# Design review: a two-helix minibinder against the Pathogenicity locus protein

The target is the Pathogenicity locus protein from Chloroflexota, possibly a single domain of it.

Target sequence: MNDSARPDALRRLRTLRNIGPKMAADLLSLDIDSLEQMRSADPEALYEELRRRNGGRLDRCVLYAFRGAKYDVPWPECKDPFSPPK

Starting binder: NNELEGLASLSPAARQKRLNKAYEKARKERKKAIDEYGEVSPEAEKALDKVDRIWAVAEKFMREHWAQ

Modelled complex:
């Protein structure tokens, strides 16, 4: 219940590949607060919800960042077309 | 010297390569700091701050050169 949980969650999320302070806050707003939740999430769905919240406008580089965060893929390889590893 | 020194004088392709190399190195340094000093340590926090600073530059690069 205490607000100390938010700083801890943000610190954890900032450890994801391709995720800095701003995108960590975005992920937290989408109810992602752990590395395991990010691994279970759908980057496309996360991106579309943020885009919807931002009036239908959101740079696709956010999607590329989310792909790398979920799959641990370097950001230069996260553009379209994207083939998830394995 | 900063790994990002001289970045503006490079072509976009060279900047991308330099940024990714610096980012990956910083992430490895953080992992090493965690292994040696613990995740909740001044060394690990300093290393994470460096990762964040480099990522901010990489994110700006993507917005300027990949957004269409």
């Amino acid at each position: 219940m205490n607000d100390s949980a938010r700083p801890d969650a943000l610190r954890r999320l900032r450890t994801l590949r391709n995720i800095g302070p701003k995108m960590a806050a975005d992920l937290l707003s989408l109810d992602i607060d752990s590395l395991e939740q990010m691994r279970s999430a759908d980057p496309e769905a996360l991106y579309e919800e943020l885009r919807r919240r931002n009036g239908g406008r959101l740079d696709r580089c956010v999607l590329y960042a989310f792909r790398g965060a979920k799959y641990d893929v370097p950001w230069p390889e996260c553009k379209d077309p994207f083939s998830p590893p394995k | 010297n900063n790994e990002l020194e001289g970045l503006a004088s490079l072509s976009p392709a060279a900047r991308q390569k330099r940024l990714n190399k610096a980012y990956e190195k910083a992430r490895k340094e953080r992992k090493k700091a965690i292994d040696e000093y613990g995740e909740v340590s001044p060394e690990a926090e300093k290393a994470l701050d460096k990762v964040d600073r480099i990522w901010a530059v990489a994110e700006k690069f993507m917005r300027e050169h990949w957004a269409q």

Both the structures and the binding effects described here were computed, not measured; they are plausible, but they remain predictions.

## Glutamate 24 to arginine and arginine 63 to proline

Following glutamate 24 to arginine and arginine 63 to proline, this binder was predicted to bind the target far more weakly, and the starting design stayed the current lead. On the first helix, Glu24 had formed a salt bridge with target Arg17. On the second, Arg63 had rested against target Asp59 and Cys61. The mutant had no reliable modelled placement, so its new contacts can't be read. Arginine facing Arg17 would probably repel it, and proline tends to break helices, but the pair doesn't show which swap did the harm.

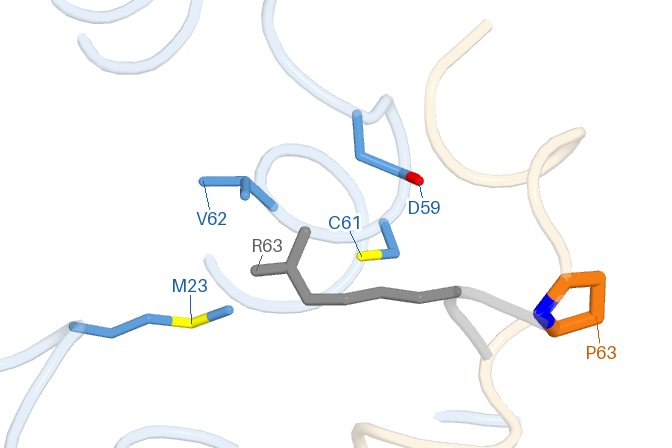
Close-up of arginine 63 to proline, laid onto the earlier design's pose, with the old side chain gray, the new one orange and target residues Met23, Asp59, Cys61 and Val62 blue. Here and below, any dashes link polar atoms that lie close in one sampled model; the text counts only contacts that most of the models share.

## Methionine 62 to glutamate

Relative to the current lead, methionine 62 to glutamate was predicted to bind less well, so it was not kept. Met62, on the second helix, had packed against target Cys61 and Trp75. Glu62 still touched Trp75 and gained a salt bridge with target Lys79, but lost Cys61. Nearby, the binder's Arg63 gained a salt bridge with target Asp59, while Asn20 and Phe61 let go of Trp75. A charged side chain was probably a poor replacement for a greasy one here, even with a new salt bridge.

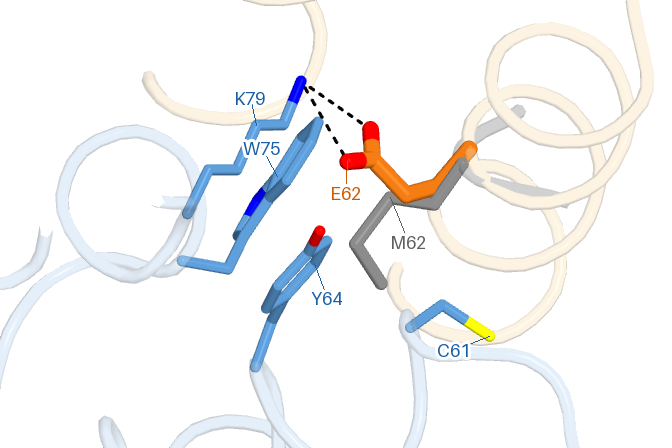
Close-up of methionine 62 to glutamate, with target residues Cys61, Tyr64, Trp75 and Lys79.

## Phenylalanine 61 to leucine

Phenylalanine 61 to leucine, modelled against the target, gave about the same predicted affinity; the current lead stood. Phe61, on the second helix, had packed against target Trp75, and Leu61 made no lasting contact. The binder's Asn20 also stopped packing on Trp75, and Trp66 came away from target Pro76, while Arg63 gained a salt bridge with target Asp59. The contact made by Phe61 was probably dispensable.

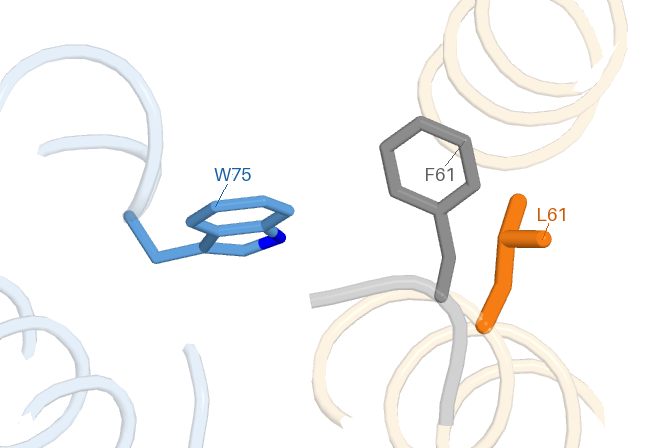
Close-up of phenylalanine 61 to leucine, with target residue Trp75.

## Tyrosine 23 to arginine and tryptophan 66 to phenylalanine

The binder was altered by tyrosine 23 to arginine and tryptophan 66 to phenylalanine, and its predicted grip on the target was drastically loosened. The current lead was unchanged. Tyr23, on the first helix, had hydrogen-bonded to the backbone of target Asn18. Trp66, in the tail after the second helix, had covered target Tyr64, Trp75, Pro76 and Lys79. The model no longer placed the mutant dependably. Exchanging an aromatic ring for a positive charge was the more drastic swap, which makes Arg23 the likelier culprit, though the pair can't prove it.

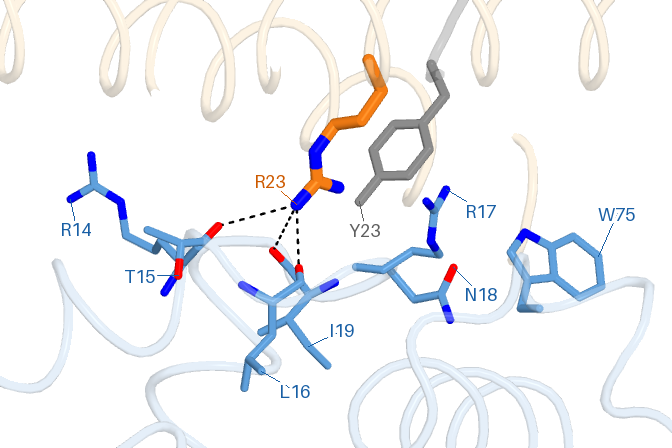
Close-up of tyrosine 23 to arginine, with target residues Arg14, Thr15, Leu16, Arg17, Asn18, Ile19 and Trp75.

## Asparagine 20 to valine and valine 40 to aspartate

Following asparagine 20 to valine and valine 40 to aspartate, the complex with the target was predicted to be more stable, and this mutant became the current lead. Asn20, on the first helix, had hydrogen-bonded to target Trp75 and packed against Trp75 and Pro76. Val20 gave up the hydrogen bond but kept both packing contacts. Residue 40, in the loop between the helices, had no lasting contact before or after, although neighboring Glu39 gained a backbone hydrogen bond to target Arg11. Valine probably suited the largely nonpolar surface of Trp75 and Pro76, but the share owed to Asp40 is unknown.

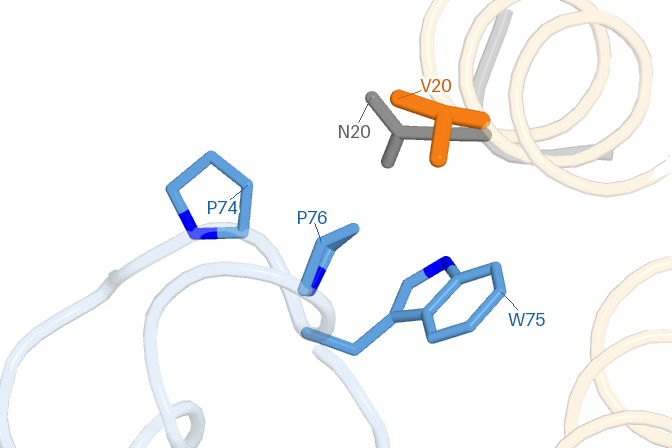
Close-up of asparagine 20 to valine, with target residues Pro74, Trp75 and Pro76.

## Leucine 48 to glutamine and methionine 62 to isoleucine

With leucine 48 to glutamine and methionine 62 to isoleucine, the mutant was predicted to rank below the current lead as a binder and was set aside. Both positions are on the second helix. Leu48 had packed against target Arg14 and Thr15; Gln48 kept Arg14, hydrogen-bonded to its backbone and lost Thr15. Ile62 held the same target residues as Met62, Cys61 and Trp75. Elsewhere, the binder's Arg30 gained a hydrogen bond to the backbone of Thr15, but Glu39 and Glu45 lost their bonds to target Arg11, and Glu59 left target Met23. The lost salt bridge from Glu45 may have contributed, but neither swap can be blamed alone.

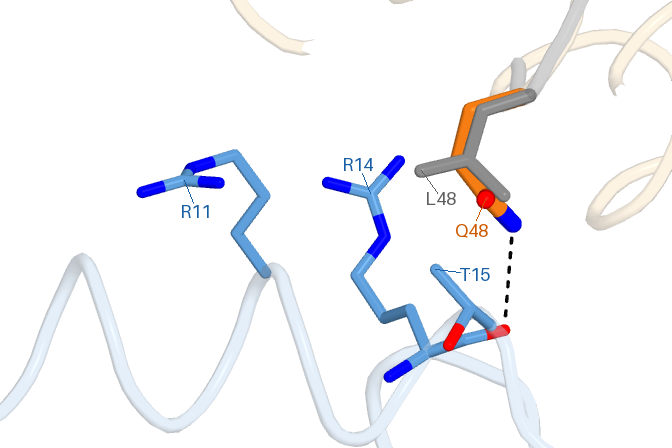
Close-up of leucine 48 to glutamine, with target residues Arg11, Arg14 and Thr15.

## Arginine 30 to methionine

Following arginine 30 to methionine, this binder was predicted to bind the target more strongly, and it became the current lead. Residue 30, on the first helix, packed against target Thr15 both before and after. The binder's Glu39 gained a salt bridge with target Arg12, while Glu45 lost one with Arg11. This part of the target is rich in arginine, so removing a positive charge from the binder probably eased repulsion while the packing stayed.

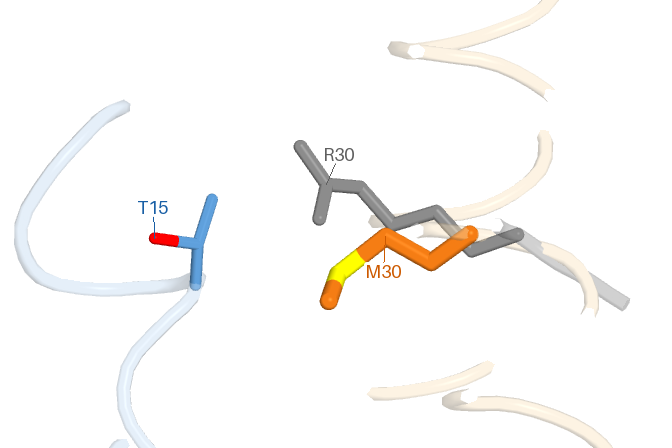
Close-up of arginine 30 to methionine, with target residue Thr15.

## Arginine 27 to lysine and tryptophan 66 to phenylalanine

Relative to the current lead, arginine 27 to lysine and tryptophan 66 to phenylalanine was predicted to bind about the same, and the lead was kept. On the first helix, Lys27 preserved the hydrogen bond from Arg27 to the backbone of target Thr15, but no longer lay against target Arg17. In the tail, Phe66 held all four of Trp66's target neighbors: Tyr64, Trp75, Pro76 and Lys79. A smaller ring was apparently enough. That adds to the suspicion that Arg23 caused the earlier collapse, when the same swap at 66 was also present.

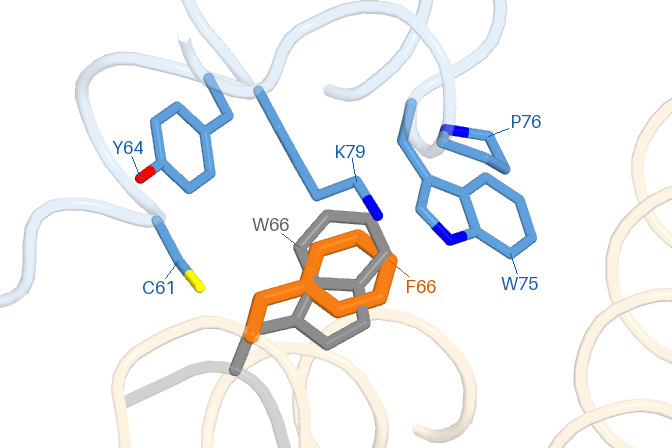
Close-up of tryptophan 66 to phenylalanine, with target residues Cys61, Tyr64, Trp75, Pro76 and Lys79.

## Aspartate 40 to glutamate and tryptophan 66 to tyrosine

Aspartate 40 to glutamate and tryptophan 66 to tyrosine, modelled against the target, gave a predicted gain in affinity, and the mutant became the current lead. In the loop, Glu40 kept the salt bridge that Asp40 had come to make with target Arg11, though it also sat near the like charge of target Asp8. In the tail, Tyr66 lost target Pro76, kept Tyr64, Trp75 and Lys79, and added a hydrogen bond to Trp75. The binder's Leu19 and Tyr23 now packed against Trp75, while Gln16 and Phe61 left it, and Gln68 gained a hydrogen bond to target Asp59. The new polar contact on Trp75 may have helped, but the two swaps were not separated.

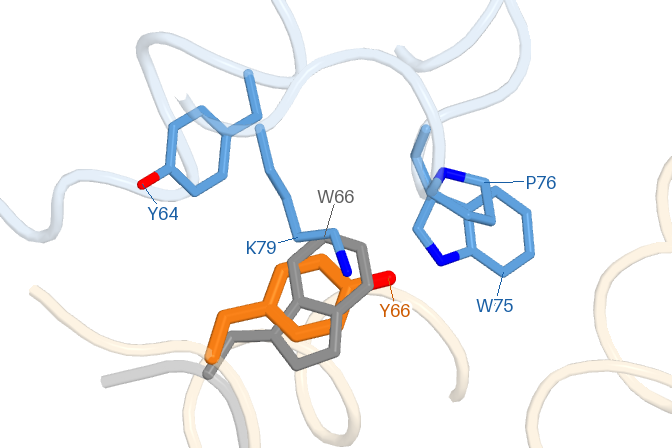
Close-up of tryptophan 66 to tyrosine, with target residues Tyr64, Trp75, Pro76 and Lys79.

## Glutamate 45 to lysine and arginine 63 to lysine

The binder was altered by glutamate 45 to lysine and arginine 63 to lysine, and its predicted grip on the target was kept about as it was. The current lead remained. Both residues are on the second helix. Glu45 had formed a salt bridge with target Arg14; Lys45 instead lay along target Arg11, like charge beside like. Lys63 kept target Cys61 but lost Asp59. The binder's Leu48 gained contact with Arg11, while Glu39 lost its salt bridge there and Gln68 lost its hydrogen bond to the backbone of target Arg60. These contacts would suggest a cost, and they don't explain why none was predicted.

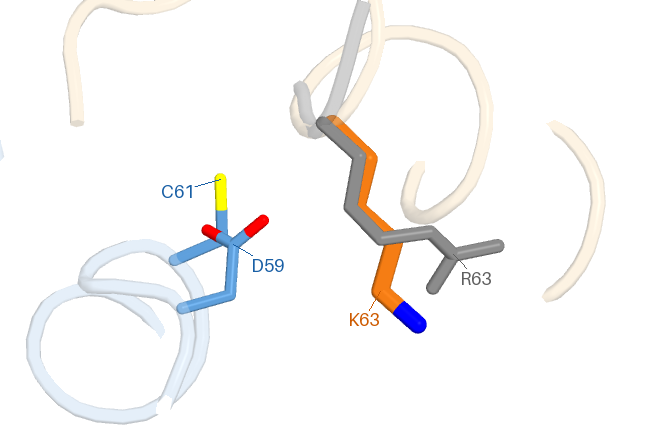
Close-up of arginine 63 to lysine, with target residues Asp59 and Cys61.

## Glutamate 24 to proline and glutamate 59 to proline

Following glutamate 24 to proline and glutamate 59 to proline, the complex with the target was predicted to be far less stable, and the current lead stood. Glu24, on the first helix, had held target Arg17 in a salt bridge; Glu59, on the second, had packed against target Met23. No dependable placement of the mutant came out of the model. Proline fits poorly within a helix, so damage to the binder's own fold is the likely reason, though the pair doesn't show which helix mattered more.

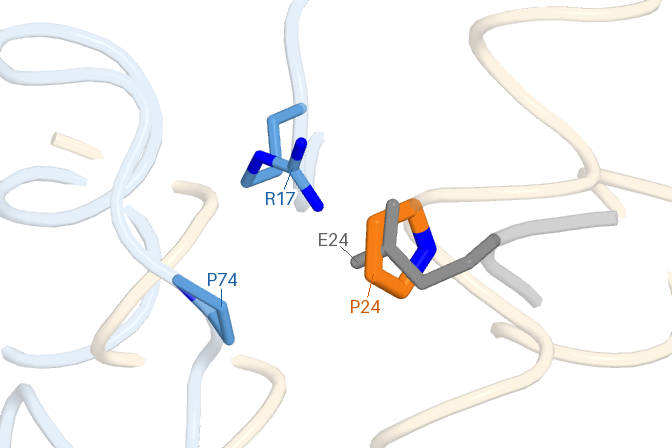
Close-up of glutamate 24 to proline, laid onto the earlier design's pose, with target residues Arg17 and Pro74.

## Glutamate 24 to aspartate and alanine 58 to valine

With glutamate 24 to aspartate and alanine 58 to valine, the mutant was predicted to rank alongside the current lead as a binder and did not replace it. On the first helix, Asp24 kept the salt bridge with target Arg17. On the second, Val58 still packed against target Trp75. Three contacts elsewhere were lost: the binder's Arg63 with target Asp59, Tyr66's hydrogen bond to Trp75, and Gln68's to the backbone of target Arg60. Keeping the negative charge at 24 was probably what counted there.

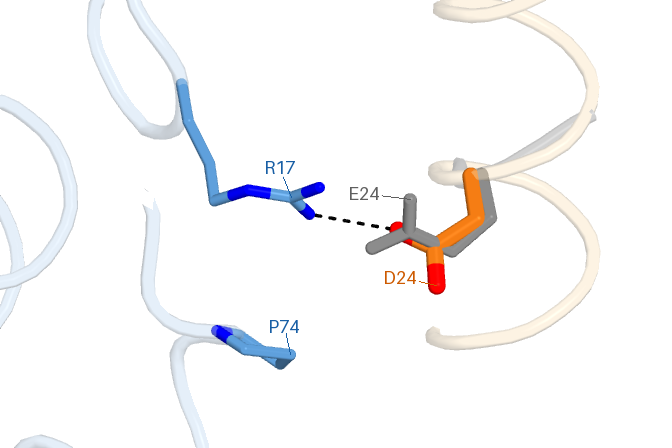
Close-up of glutamate 24 to aspartate, with target residues Arg17 and Pro74.

## Leucine 48 to isoleucine

Following leucine 48 to isoleucine, this binder was predicted to bind the target about as strongly as before, so the current lead was retained. On the second helix, Ile48 kept Leu48's packing against target Arg14 and Thr15 and reached Arg11 as well. The binder's Glu39 lost its salt bridge with target Arg12. The two side chains are similar in size and equally nonpolar, which probably explains the small effect.

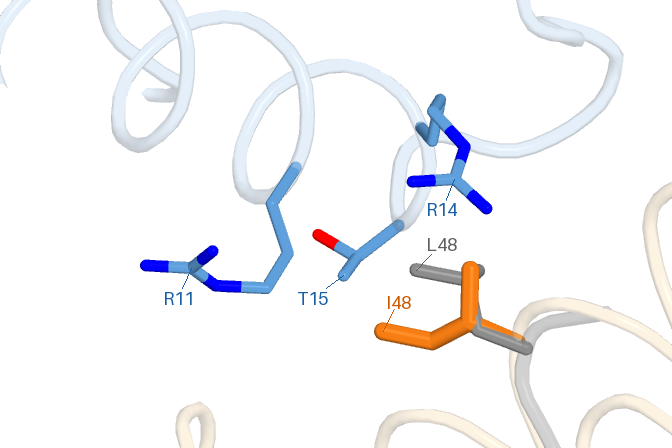
Close-up of leucine 48 to isoleucine, with target residues Arg11, Arg14 and Thr15.

## Leucine 19 to methionine and glutamate 40 to glutamine

Relative to the current lead, leucine 19 to methionine and glutamate 40 to glutamine was predicted to bind about the same, and the lead did not change. On the first helix, Met19 packed against target Trp75 just as Leu19 had. In the loop, Gln40 exchanged the salt bridge with target Arg11 for a hydrogen bond to target Asp8. The binder's Glu39 also lost its salt bridge with Arg11, and Tyr66 its hydrogen bond to Trp75. Relief from the like charge of Asp8 may have offset the lost attraction.

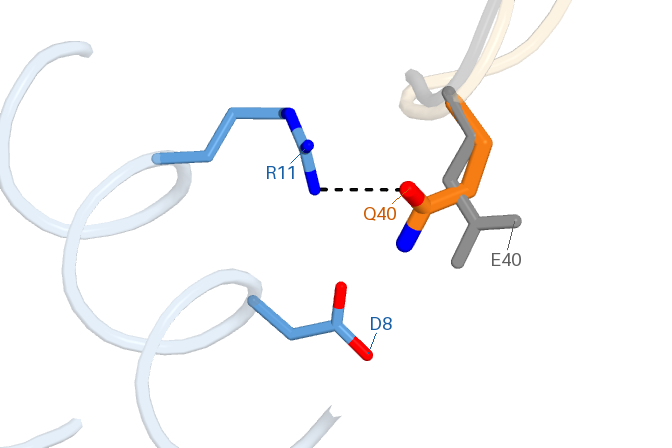
Close-up of glutamate 40 to glutamine, with target residues Asp8 and Arg11.

## Tyrosine 23 to histidine

Tyrosine 23 to histidine, modelled against the target, brought no clear change in predicted affinity, and the current lead held. On the first helix, His23 kept the packing against target Trp75 but lost Tyr23's hydrogen bond to the backbone of target Asn18. The binder's Arg63 also came away from target Cys61. An aromatic ring against Trp75 was probably enough at this position.

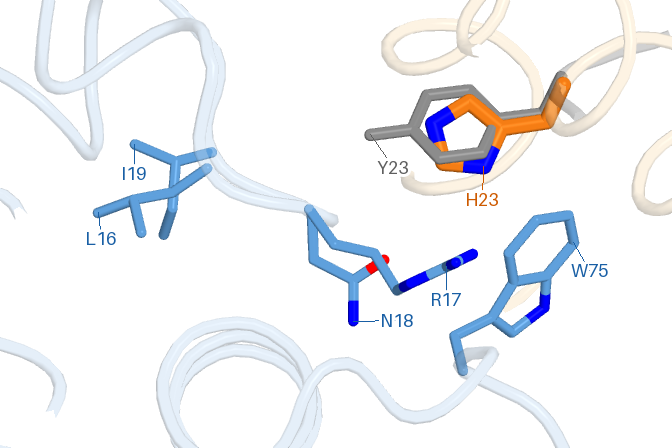
Close-up of tyrosine 23 to histidine, with target residues Leu16, Arg17, Asn18, Ile19 and Trp75.

## Tyrosine 23 to phenylalanine and arginine 27 to serine

The binder was altered by tyrosine 23 to phenylalanine and arginine 27 to serine, and its predicted grip on the target was loosened. The current lead was kept. Both swaps are on the first helix. Phe23 lost the hydrogen bond to Asn18's backbone but packed against target Asn18, Ile19 and Trp75. Ser27 made no lasting contact, giving up Arg27's hydrogen bond to the backbone of target Thr15. The whole binder shifted: Met30 moved from Thr15 to target Arg14 and Pro21, Lys31 took up Thr15, Leu19 left Trp75, and Glu39 lost target Arg12. Since His23 had managed without the same hydrogen bond, the short Ser27 is the likelier cause, but this is not proven.

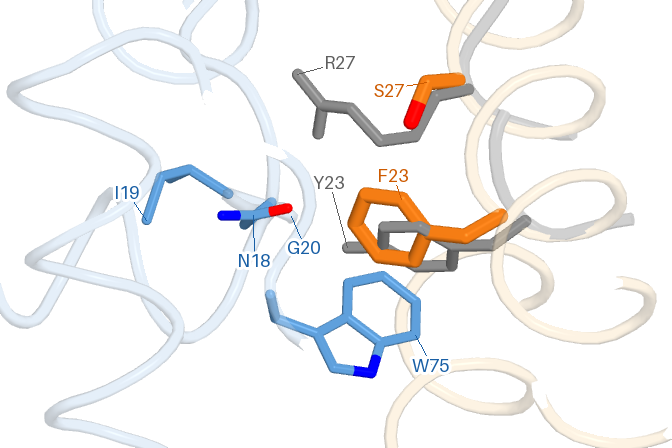
Close-up of tyrosine 23 to phenylalanine and arginine 27 to serine, with the old binder laid onto the new pose and target residues Asn18, Ile19, Gly20 and Trp75.

## Glutamate 59 to arginine and alanine 67 to serine

Following glutamate 59 to arginine and alanine 67 to serine, the complex with the target was predicted to be about equally stable, and the current lead stayed. On the second helix, Arg59 kept the packing against target Met23 and added a salt bridge with target Asp59. In the tail, residue 67 lost its backbone hydrogen bond to target Tyr64 and only grazed it. The binder's Tyr66 gained target Cys61, while Arg63 lost both Asp59 and Cys61. The new salt bridge may simply have made up for these losses.

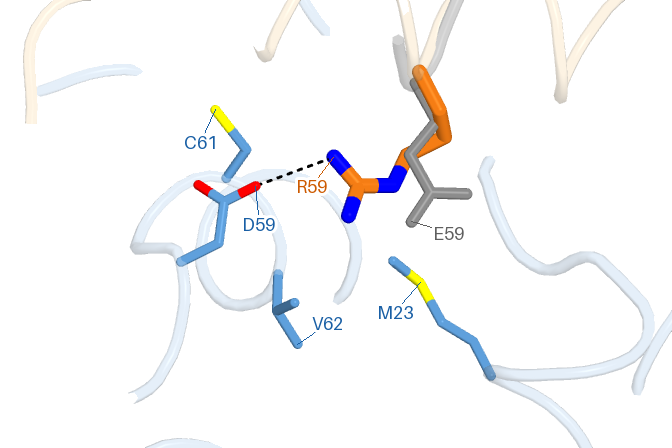
Close-up of glutamate 59 to arginine, with target residues Met23, Asp59, Cys61 and Val62.

## Glutamate 40 to leucine and glutamate 45 to alanine

With glutamate 40 to leucine and glutamate 45 to alanine, the mutant was predicted to rank alongside the current lead as a binder, which was left in place. In the loop, Leu40 replaced a salt bridge to target Arg11 with packing and a backbone hydrogen bond to the same residue. On the second helix, Ala45 lost the salt bridge with target Arg14 and made only slight contact with Arg11. The binder's Glu39 lost its salt bridge with Arg11 but packed against target Arg12, and Ser41 gained a backbone hydrogen bond to Arg11. No single acid at 40 or 45 appeared essential, probably because others remained nearby.

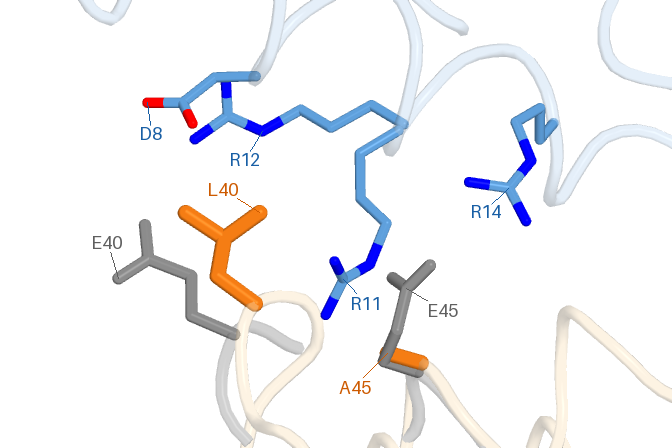
Close-up of glutamate 40 to leucine and glutamate 45 to alanine, with target residues Asp8, Arg11, Arg12 and Arg14.

## Glutamine 16 to phenylalanine and glutamine 68 to lysine

Following glutamine 16 to phenylalanine and glutamine 68 to lysine, this binder was predicted to bind the target far more weakly, and the current lead was not displaced. On the first helix, Phe16 kept target Pro76 and added Trp75. In the tail, Lys68 made no lasting contact, losing Gln68's hydrogen bonds to target Asp59 and to the backbone of Arg60. The binder's Leu19 also left Trp75, Glu59 left Met23, and Tyr66 left Tyr64. The larger Phe16 may have crowded its neighbors, but the loss at 68 could matter as much.

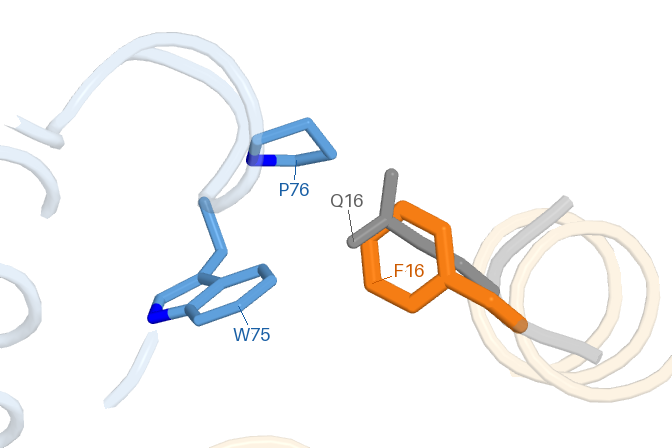
Close-up of glutamine 16 to phenylalanine, with target residues Trp75 and Pro76.

## The best design

The overall best was the mutant that arose with aspartate 40 to glutamate and tryptophan 66 to tyrosine. It differed from the start by Val20, Met30, Glu40 and Tyr66, and was predicted to bind far better than the starting design.

Best binder: NNELEGLASLSPAARQKRLVKAYEKARKEMKKAIDEYGEESPEAEKALDKVDRIWAVAEKFMREHYAQ

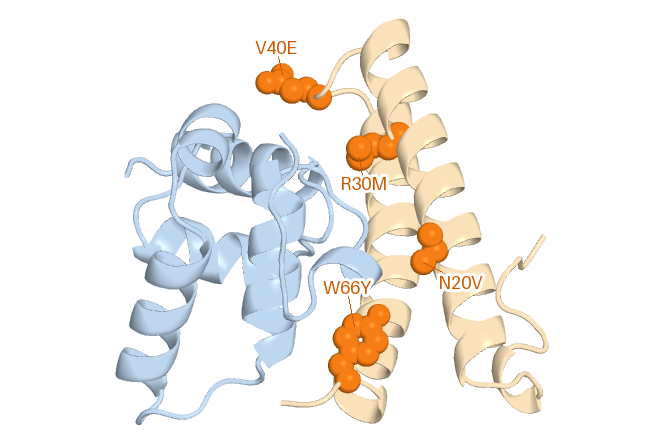
The whole final complex, with the target pale blue, the binder pale orange and the side chains that differ from the start shown as orange spheres.

## What this target wants from a binder

The predictions favor a mostly nonpolar, partly aromatic surface around target Trp75. Binder positions 19, 20, 23, 58, 62 and 66 supply it. Valine at 20 came with a predicted gain, though alongside another swap. Position 62 should stay nonpolar, since glutamate alone weakened predicted binding. Position 66 accepted several aromatic rings, and 23 accepted tyrosine or histidine; arginine at 23 is best avoided, although it was tried only in a pair. Position 61 mattered less.

Toward the target's arginines, at 11, 12, 14 and 17, the predictions favor negative charge on the binder overall. An acid at 24 was the safest choice, while single acids at 40 and 45 could be replaced. At 30, methionine was preferred to arginine. Position 27 is the exception: a long, positively charged side chain there reached the backbone of Thr15, and serine appeared in a pair predicted to bind less well. Position 48 worked with leucine or isoleucine, and glutamine there is doubtful.

Proline within either helix is best avoided, as both pairs containing it collapsed in the predictions. Gln16 and Gln68 are best left alone until their swaps have been tested separately. The acids at 49 and 52, which bridge to Arg14, and Trp55, which contacts Asn18 and Trp75, were never varied, so their importance is only inferred from their contacts.